The target is a CENP-V/GFA domain-containing protein, or possibly one domain of it. Its site spans strands, helices and loops, mixing methionines and aromatic residues with polar and charged ones.

Target sequence: MDEIALPLEGTCRCGATRFRITAAPMMTAACHCTGCQRMSSSAFSLTAMVQAEGFELLQGEPVLGGLRNPELQHSFCPACLTWMFTRLPEHGMVNVRPTMFDDLSWFSPFIETWTKTKLPWAQTGATHGFEEFPPMERFGELMADYAQRRG

The starting design is a helical minibinder of 68 residues: DNEDEKEAFELVEKMIAMFKRSQGDSDMFFAPMFPIHDHAEKLRKKGLPDLAKRMMKRFDKKVKEYLQ

Backbone model:
């Protein structure tokens, strides 16, 4: 993985919504579950998990989509309906769709989840794969391994 | 310690309830991992590593039960 250059900005497809991160992601992932496939219109979703203190909206007024759950705020640009990020206020986290970033040279998924519904041709290159989700006991070691590799 | 155990399992129940309300959304699965991991570290520093393990196993068990 290339070293991430912070701060790093991102945008929706049309440019009406902009944001930035000022903290390196704590984890990156691809998810193959059917919910992610539907949300992304893709073989899998991509995620960069960032603490909320390191996330800032610069321009635009995102709207809720997906399940429209206030605890799980899937956030879309109101002009172009790009799914950009998901706020999780009770957890102090923002999960960013990393293809929104202006610079993707640093990004690759470190883990992949829900491979039980993975399309056979969809290869992510993730370092660790899980049929469903990683066990909680492994989360600490996965974060440490990711942080070491990220540099 | 009964108060530490109550607090740990209440955290698990809160996180599981939010996951269920999201209909098992993967973004909601990843988010609870951070507070649960942080709480497990607090329990270990308090000298309660067995409770930390039980809390994490309870979370995993509840997730598996929901996904069944």
């Amino acid at each position: 993985m290339d070293e991430i250059a912070l701060p790093l900005e991102g945008t929706c497809r049309c440019g009406a919504t902009r944001f930035r991160i000022t903290a390196a992601p704590m984890m990156t992932a691809a998810c193959h579950c059917t919910g992610c496939q539907r949300m992304s219109s893709s073989a899998f979703s991509l995620t960069a998990m960032v603490q909320a203190e390191g996330f800032e909206l610069l321009q635009g007024e995102p709207v809720l989509g997906g399940l429209r759950n206030p605890e799980l705020q899937h956030s879309f640009c109101p002009a172009c309906l790009t799914w950009m990020f998901t706020r999780l206020p009770e957890h102090g986290m923002v999960n960013v769709r990393p293809t929104m970033f202006d610079d993707l040279s640093w990004f690759s998924p470190f883990i992949e989840t829900w491979t039980k519904t993975k399309l056979p041709w969809a290869q992510t290159g993730a370092t660790h794969g899980f049929e469903e989700f990683p066990p909680m006991e492994r989360f600490g070691e996965l974060m440490a391994d990711y942080a070491q590799r990220r540099g | 310690d009964n108060e530490d155990e109550k607090e740990a399992f209440e955290l698990v129940e809160k996180m599981i309830a939010m996951f269920k309300r999201s209909q098992g959304d993967s973004d909601m699965f990843f988010a609870p991992m951070f507070p649960i991991h942080d709480h497990a570290e607090k329990l270990r520093k308090k000298g309660l590593p067995d409770l930390a393990k039980r809390m994490m196993k309870r979370f995993d068990k509840k997730v598996k039960e929901y996904l069944q």

All structures here are computed, and every verdict on binding is a prediction drawn from a modelled interface rather than a measurement. Each variant mutates the working design, the best binder so far, and is compared with it.

Problem: What follows from changing phenylalanine 29 to valine and alanine 31 to isoleucine, both in helix 2?

Solution: The variant underperforms in silico. Val29 keeps the target's Phe133 but trades Pro134 for Trp114. Ile31 leaves the target's Leu88 for Leu72, with a backbone hydrogen bond to His91. Losing the ring or crowding a small position may be responsible.

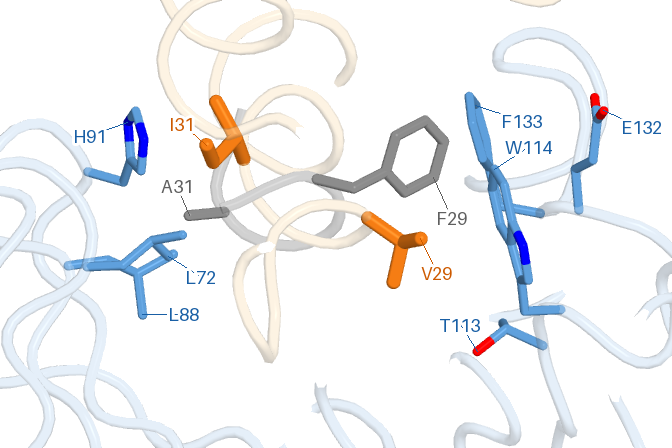
Alanine 31 to isoleucine and phenylalanine 29 to valine near the target's His91 and Phe133, with old side chains gray, new ones orange and target residues blue. Each close-up shows one of several predicted models, with close polar atoms joined by dashes; a bond that most other predictions lack is treated as absent in the text.

Problem: How does the binder fare with methionine 28 to valine in helix 2 and aspartate 60 to valine in helix 3?

Solution: The predicted loss is large. Met28 lies against the target's Glu71, Leu72 and Leu88, while Asp60 hydrogen-bonds to the backbone of the target's Met136. Valine offers neither the reach nor the polar group, but the variant cannot be placed reliably, so its contacts are unknown.

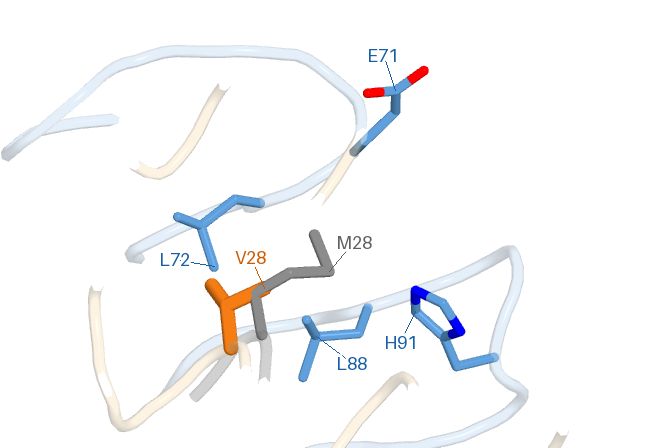
Methionine 28 to valine beside the target's Glu71, Leu72 and Leu88.

Problem: What about isoleucine 36 to methionine in helix 2, with aspartate 60 to glutamate?

Solution: The predicted effect is negative. Met36 loses isoleucine's contact with the target's Met136. Glu60 still touches that residue but lacks the backbone hydrogen bond, suggesting that the right charge is not enough without the right length.

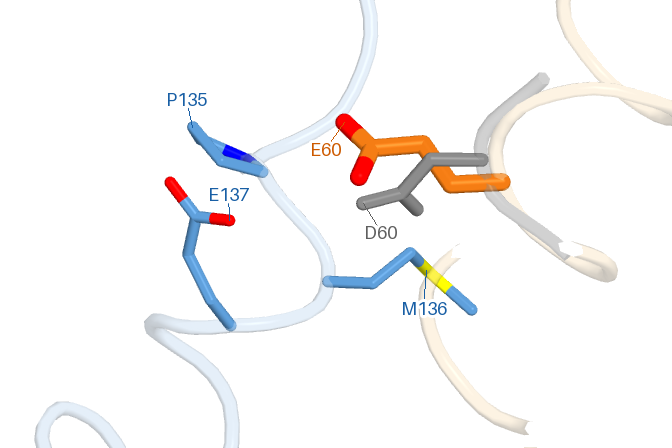
Aspartate 60 to glutamate near the target's Pro135 and Met136.

Problem: What do phenylalanine 30 to valine and phenylalanine 34 to tyrosine do in helix 2?

Solution: They bring a predicted loss. Val30 keeps the target's Met49 but no longer reaches Ala29 or Thr113, and Tyr34 loses the target's Met49 and Met143. This largely nonpolar surface may be underfilled by valine or ill suited to a hydroxyl.

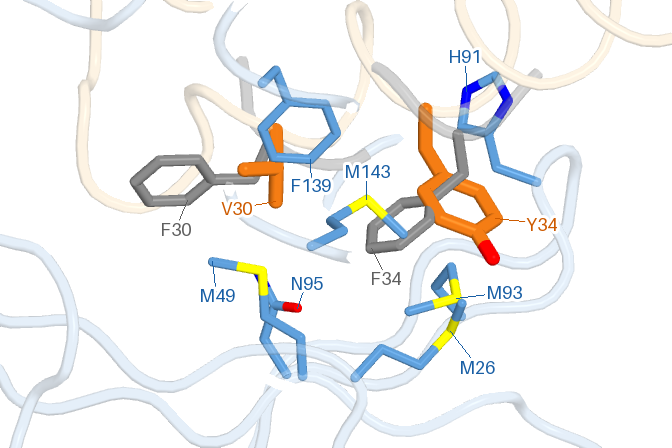
Phenylalanine 34 to tyrosine and phenylalanine 30 to valine among the target's Met26, Met49 and Met93.

Problem: And phenylalanine 30 to histidine, with lysine 57 to glutamate in helix 3?

Solution: This pair underperforms in silico. The smaller, more polar His30 retains only the target's Met49. Position 57 loses its contact with the target's Glu137, possibly because like charges repel.

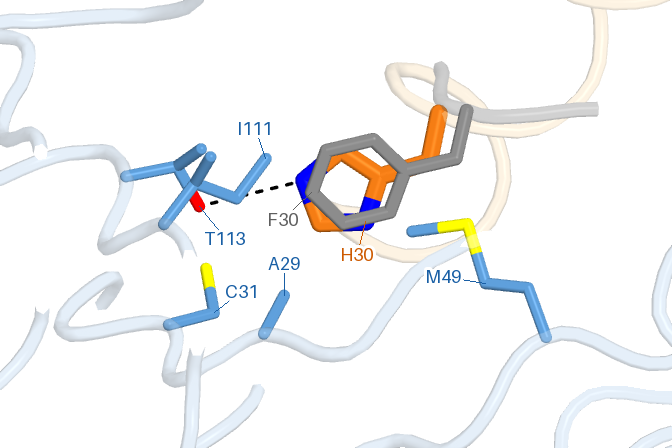
Phenylalanine 30 to histidine near the target's Ala29, Met49 and Thr113.

Problem: What comes of phenylalanine 29 to tryptophan and proline 32 to alanine in helix 2?

Solution: The variant outperforms in silico, and both mutations enter the working design. Trp29 keeps the target's Phe133 and Pro134 and adds Met136. Ala32 only grazes the target's His91, where proline rested, but can donate a helical backbone hydrogen bond. The broader ring, a steadier helix or both could explain the gain.

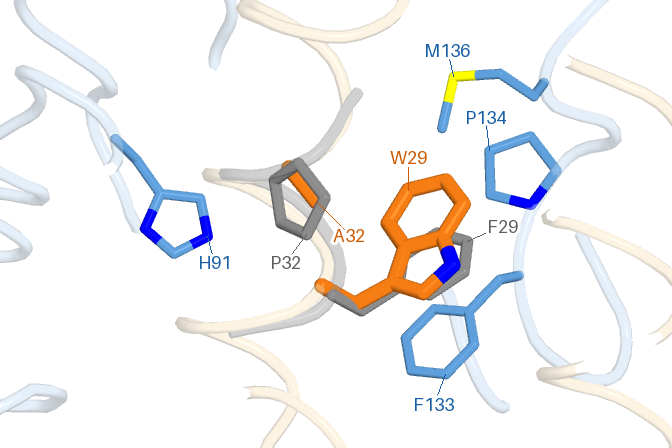
Phenylalanine 29 to tryptophan and proline 32 to alanine with the target's His91, Phe133 and Met136.

Problem: How do alanine 32 to valine and, in helix 3, phenylalanine 59 to methionine compare?

Solution: The predicted effect is roughly neutral. Val32, like alanine, hardly reaches the target, and Met59 gives up the target's Met136. New contacts elsewhere, such as Phe30 against the target's Ile111, may compensate. Neither mutation is kept.

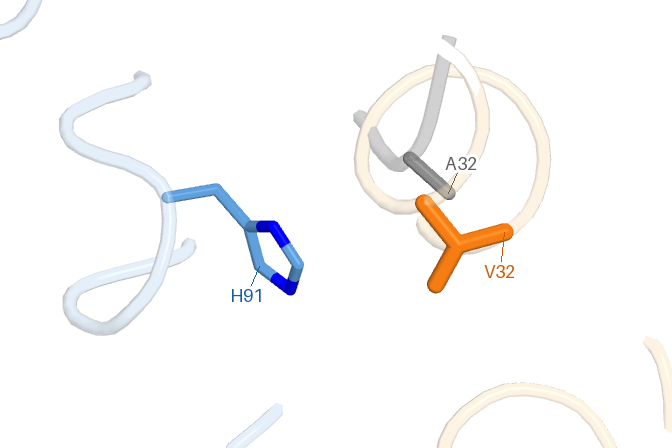
Alanine 32 to valine beside the target's His91.

Problem: What is the effect of methionine 28 to histidine with phenylalanine 34 to leucine?

Solution: Predicted binding is about level, so the working design stands. His28 exchanges the target's Glu71 and Leu72 for a hydrogen bond to His91. Leu34 keeps only the target's Met93, but the binder's Met33 picks up the target's Met26 and Met143, perhaps covering for the missing ring.

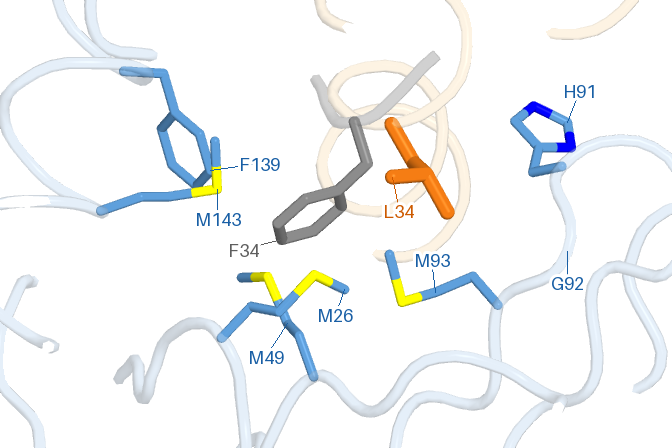
Phenylalanine 34 to leucine among the target's Met26, Met93 and Met143.

Problem: What happens with lysine 14 to aspartate in helix 1 and aspartate 27 to tyrosine in helix 2?

Solution: A large predicted loss results. The salt bridges from Lys14 to the target's Glu90 and from Asp27 to its Arg97 both disappear. Tyr27 packs widely and hydrogen-bonds to the target's Ser45, Thr47 and Arg97, yet this apparently cannot replace a compact, charged partner for arginine.

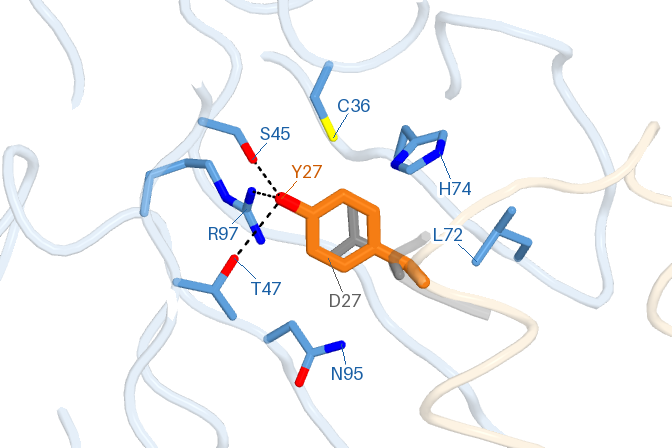
Aspartate 27 to tyrosine near the target's Thr47, Asn95 and Arg97.

Problem: Where does glutamine 23 to tryptophan, in the loop before helix 2, lead alongside aspartate 60 to valine?

Solution: The variant underperforms by a wide margin in silico. Trp23 loses glutamine's contact with the target's Leu67. Val60 touches the target's Met136 but cannot accept its backbone hydrogen bond. Every replacement of Asp60 so far accompanies a loss, which implicates that bond without isolating it.

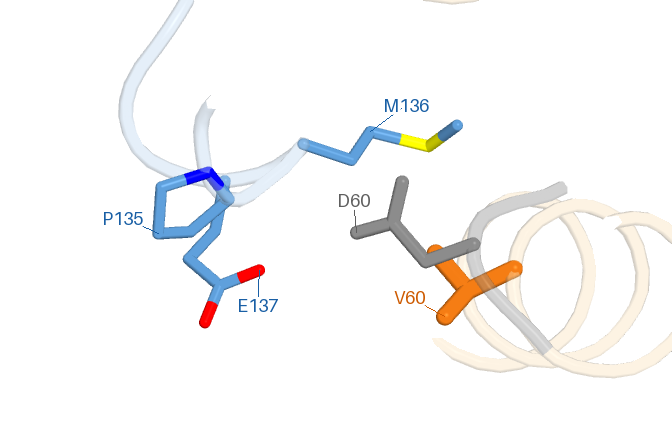
Aspartate 60 to valine beside the target's Pro135 and Met136.

Problem: What about lysine 14 to alanine, with methionine 56 to phenylalanine in helix 3?

Solution: The prediction is essentially unchanged, and neither is adopted. Phe56 covers the target's Met136 and Glu137, as methionine does. Ala14 drops the salt bridge to the target's Glu90, so that bridge seems dispensable, and the earlier loss with Asp14 more likely comes from Tyr27.

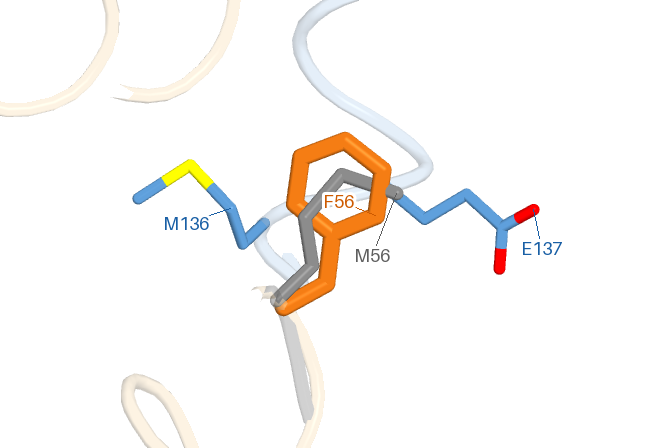
Methionine 56 to phenylalanine near the target's Met136 and Glu137.

Problem: How does the binder respond to aspartate 27 to threonine and phenylalanine 30 to threonine?

Solution: The predicted effect is strongly negative. Thr27 forfeits the salt bridge to the target's Arg97 and the hydrogen bonds to Asn95. Thr30 bonds to that asparagine instead, but loses the target's Ala29, Cys31 and Thr113. One new polar contact probably cannot repay the missing charge and bulk.

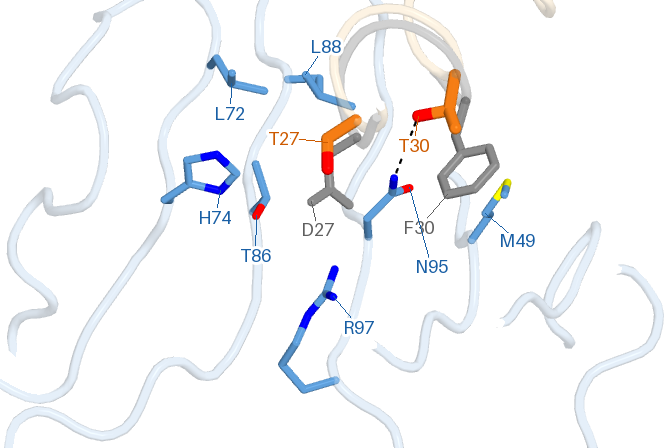
Aspartate 27 and phenylalanine 30, each changed to threonine, with the target's Met49, Asn95 and Arg97.

Problem: What follows from phenylalanine 30 to tryptophan and methionine 33 to alanine, a turn apart in helix 2?

Solution: There is a predicted gain, and both join the working design. Trp30 keeps the target's Ala29 and Met49 and trades Cys31 and Thr113 for Met27, Ile111 and Phe139. Ala33 preserves methionine's contacts with the target's Met136 and Phe139. The larger ring plausibly fills this hydrophobic patch better, with alanine making room.

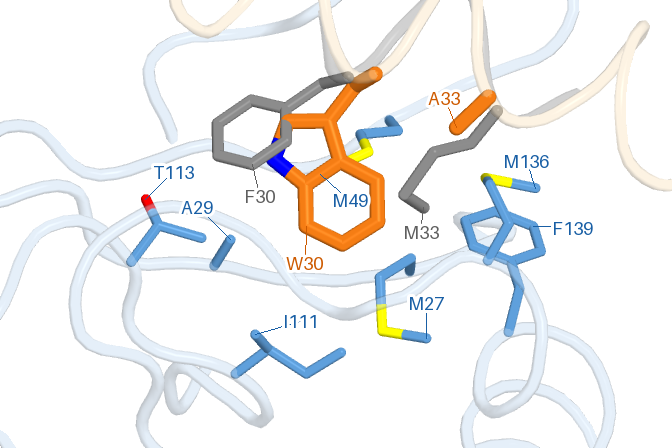
Phenylalanine 30 to tryptophan and methionine 33 to alanine among the target's Met27, Ile111 and Phe139.

Problem: What do valine 63 to isoleucine and leucine 67 to lysine do near the end of helix 3?

Solution: The variant roughly ties in silico and is not carried forward. Ile63 meets the target's Phe133, as valine does. Lys67 loses leucine's contacts with the target's Trp114, Glu132 and Phe133, which suggests that they contribute little or that isoleucine offsets their loss.

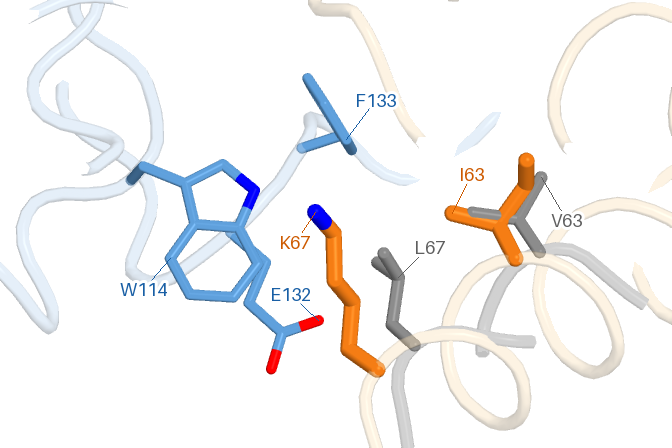
Leucine 67 to lysine and valine 63 to isoleucine near the target's Trp114 and Phe133.

Problem: How do alanine 33 to glutamine and leucine 67 to alanine fare?

Solution: Together they give a predicted loss. Ala67 reaches only the target's Trp114. Gln33 keeps alanine's partners, but the binder's Trp29 loses the target's Phe139, so the longer, polar side chain may disturb nearby packing.

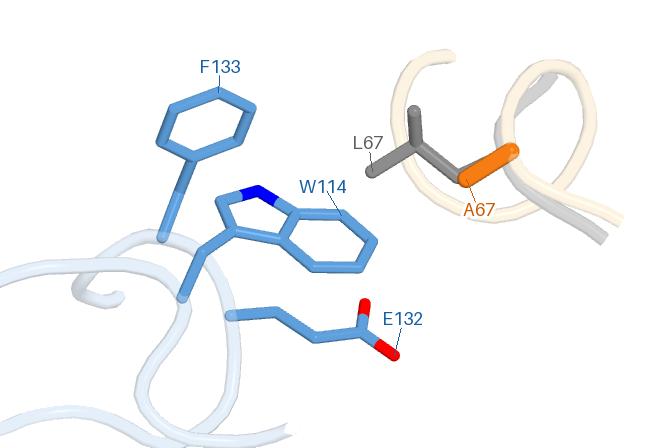
Leucine 67 to alanine with the target's Trp114, Glu132 and Phe133.

Problem: And what of alanine 33 to valine with leucine 67 to arginine?

Solution: The variant underperforms in silico. Arg67 makes no lasting contact, and although Val33 keeps alanine's partners, Trp29 again loses the target's Phe139. Since Lys67 sheds leucine's contacts without a clear penalty, crowding at position 33 is a plausible, unproven cause.

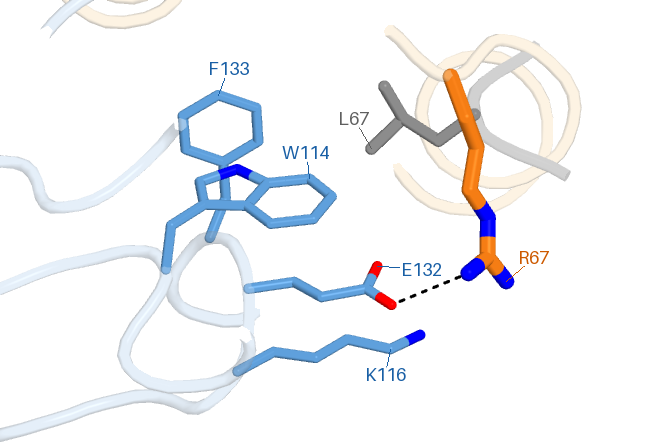
Leucine 67 to arginine near the target's Trp114, Lys116 and Glu132.

The best design overall carries Trp29, Trp30, Ala32 and Ala33, and far outperforms the start in silico, with a confidently predicted interface.

Final sequence: DNEDEKEAFELVEKMIAMFKRSQGDSDMWWAAAFPIHDHAEKLRKKGLPDLAKRMMKRFDKKVKEYLQ

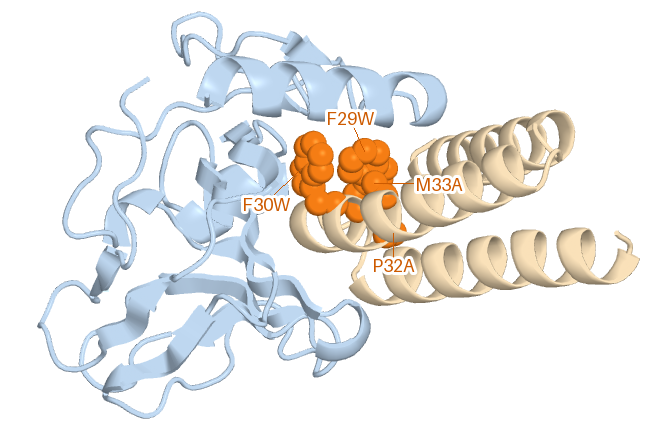
The final complex, with the target pale blue, the binder pale orange and side chains that differ from the start as orange spheres.

Against this target, the predictions favor an interface carried by the binder's helix 2, with large aromatic residues at 29, facing the target's Phe133 and Pro134, and at 30, facing its Met49 and Ile111. Alanine suits neighboring positions 31 to 33, and a hydrophobic residue at 34 suits the target's methionine-rich surface. Short acidic side chains appear to anchor the binder: Asp27 at the target's Asn95 and Arg97, and Asp60 at the backbone of its Met136.

Binder positions 14, 56 and 63 seem more tolerant. Although paired mutations leave individual contributions uncertain, the predictions argue against replacing either aspartate, making position 30 smaller or polar, or enlarging position 33 beside Trp30.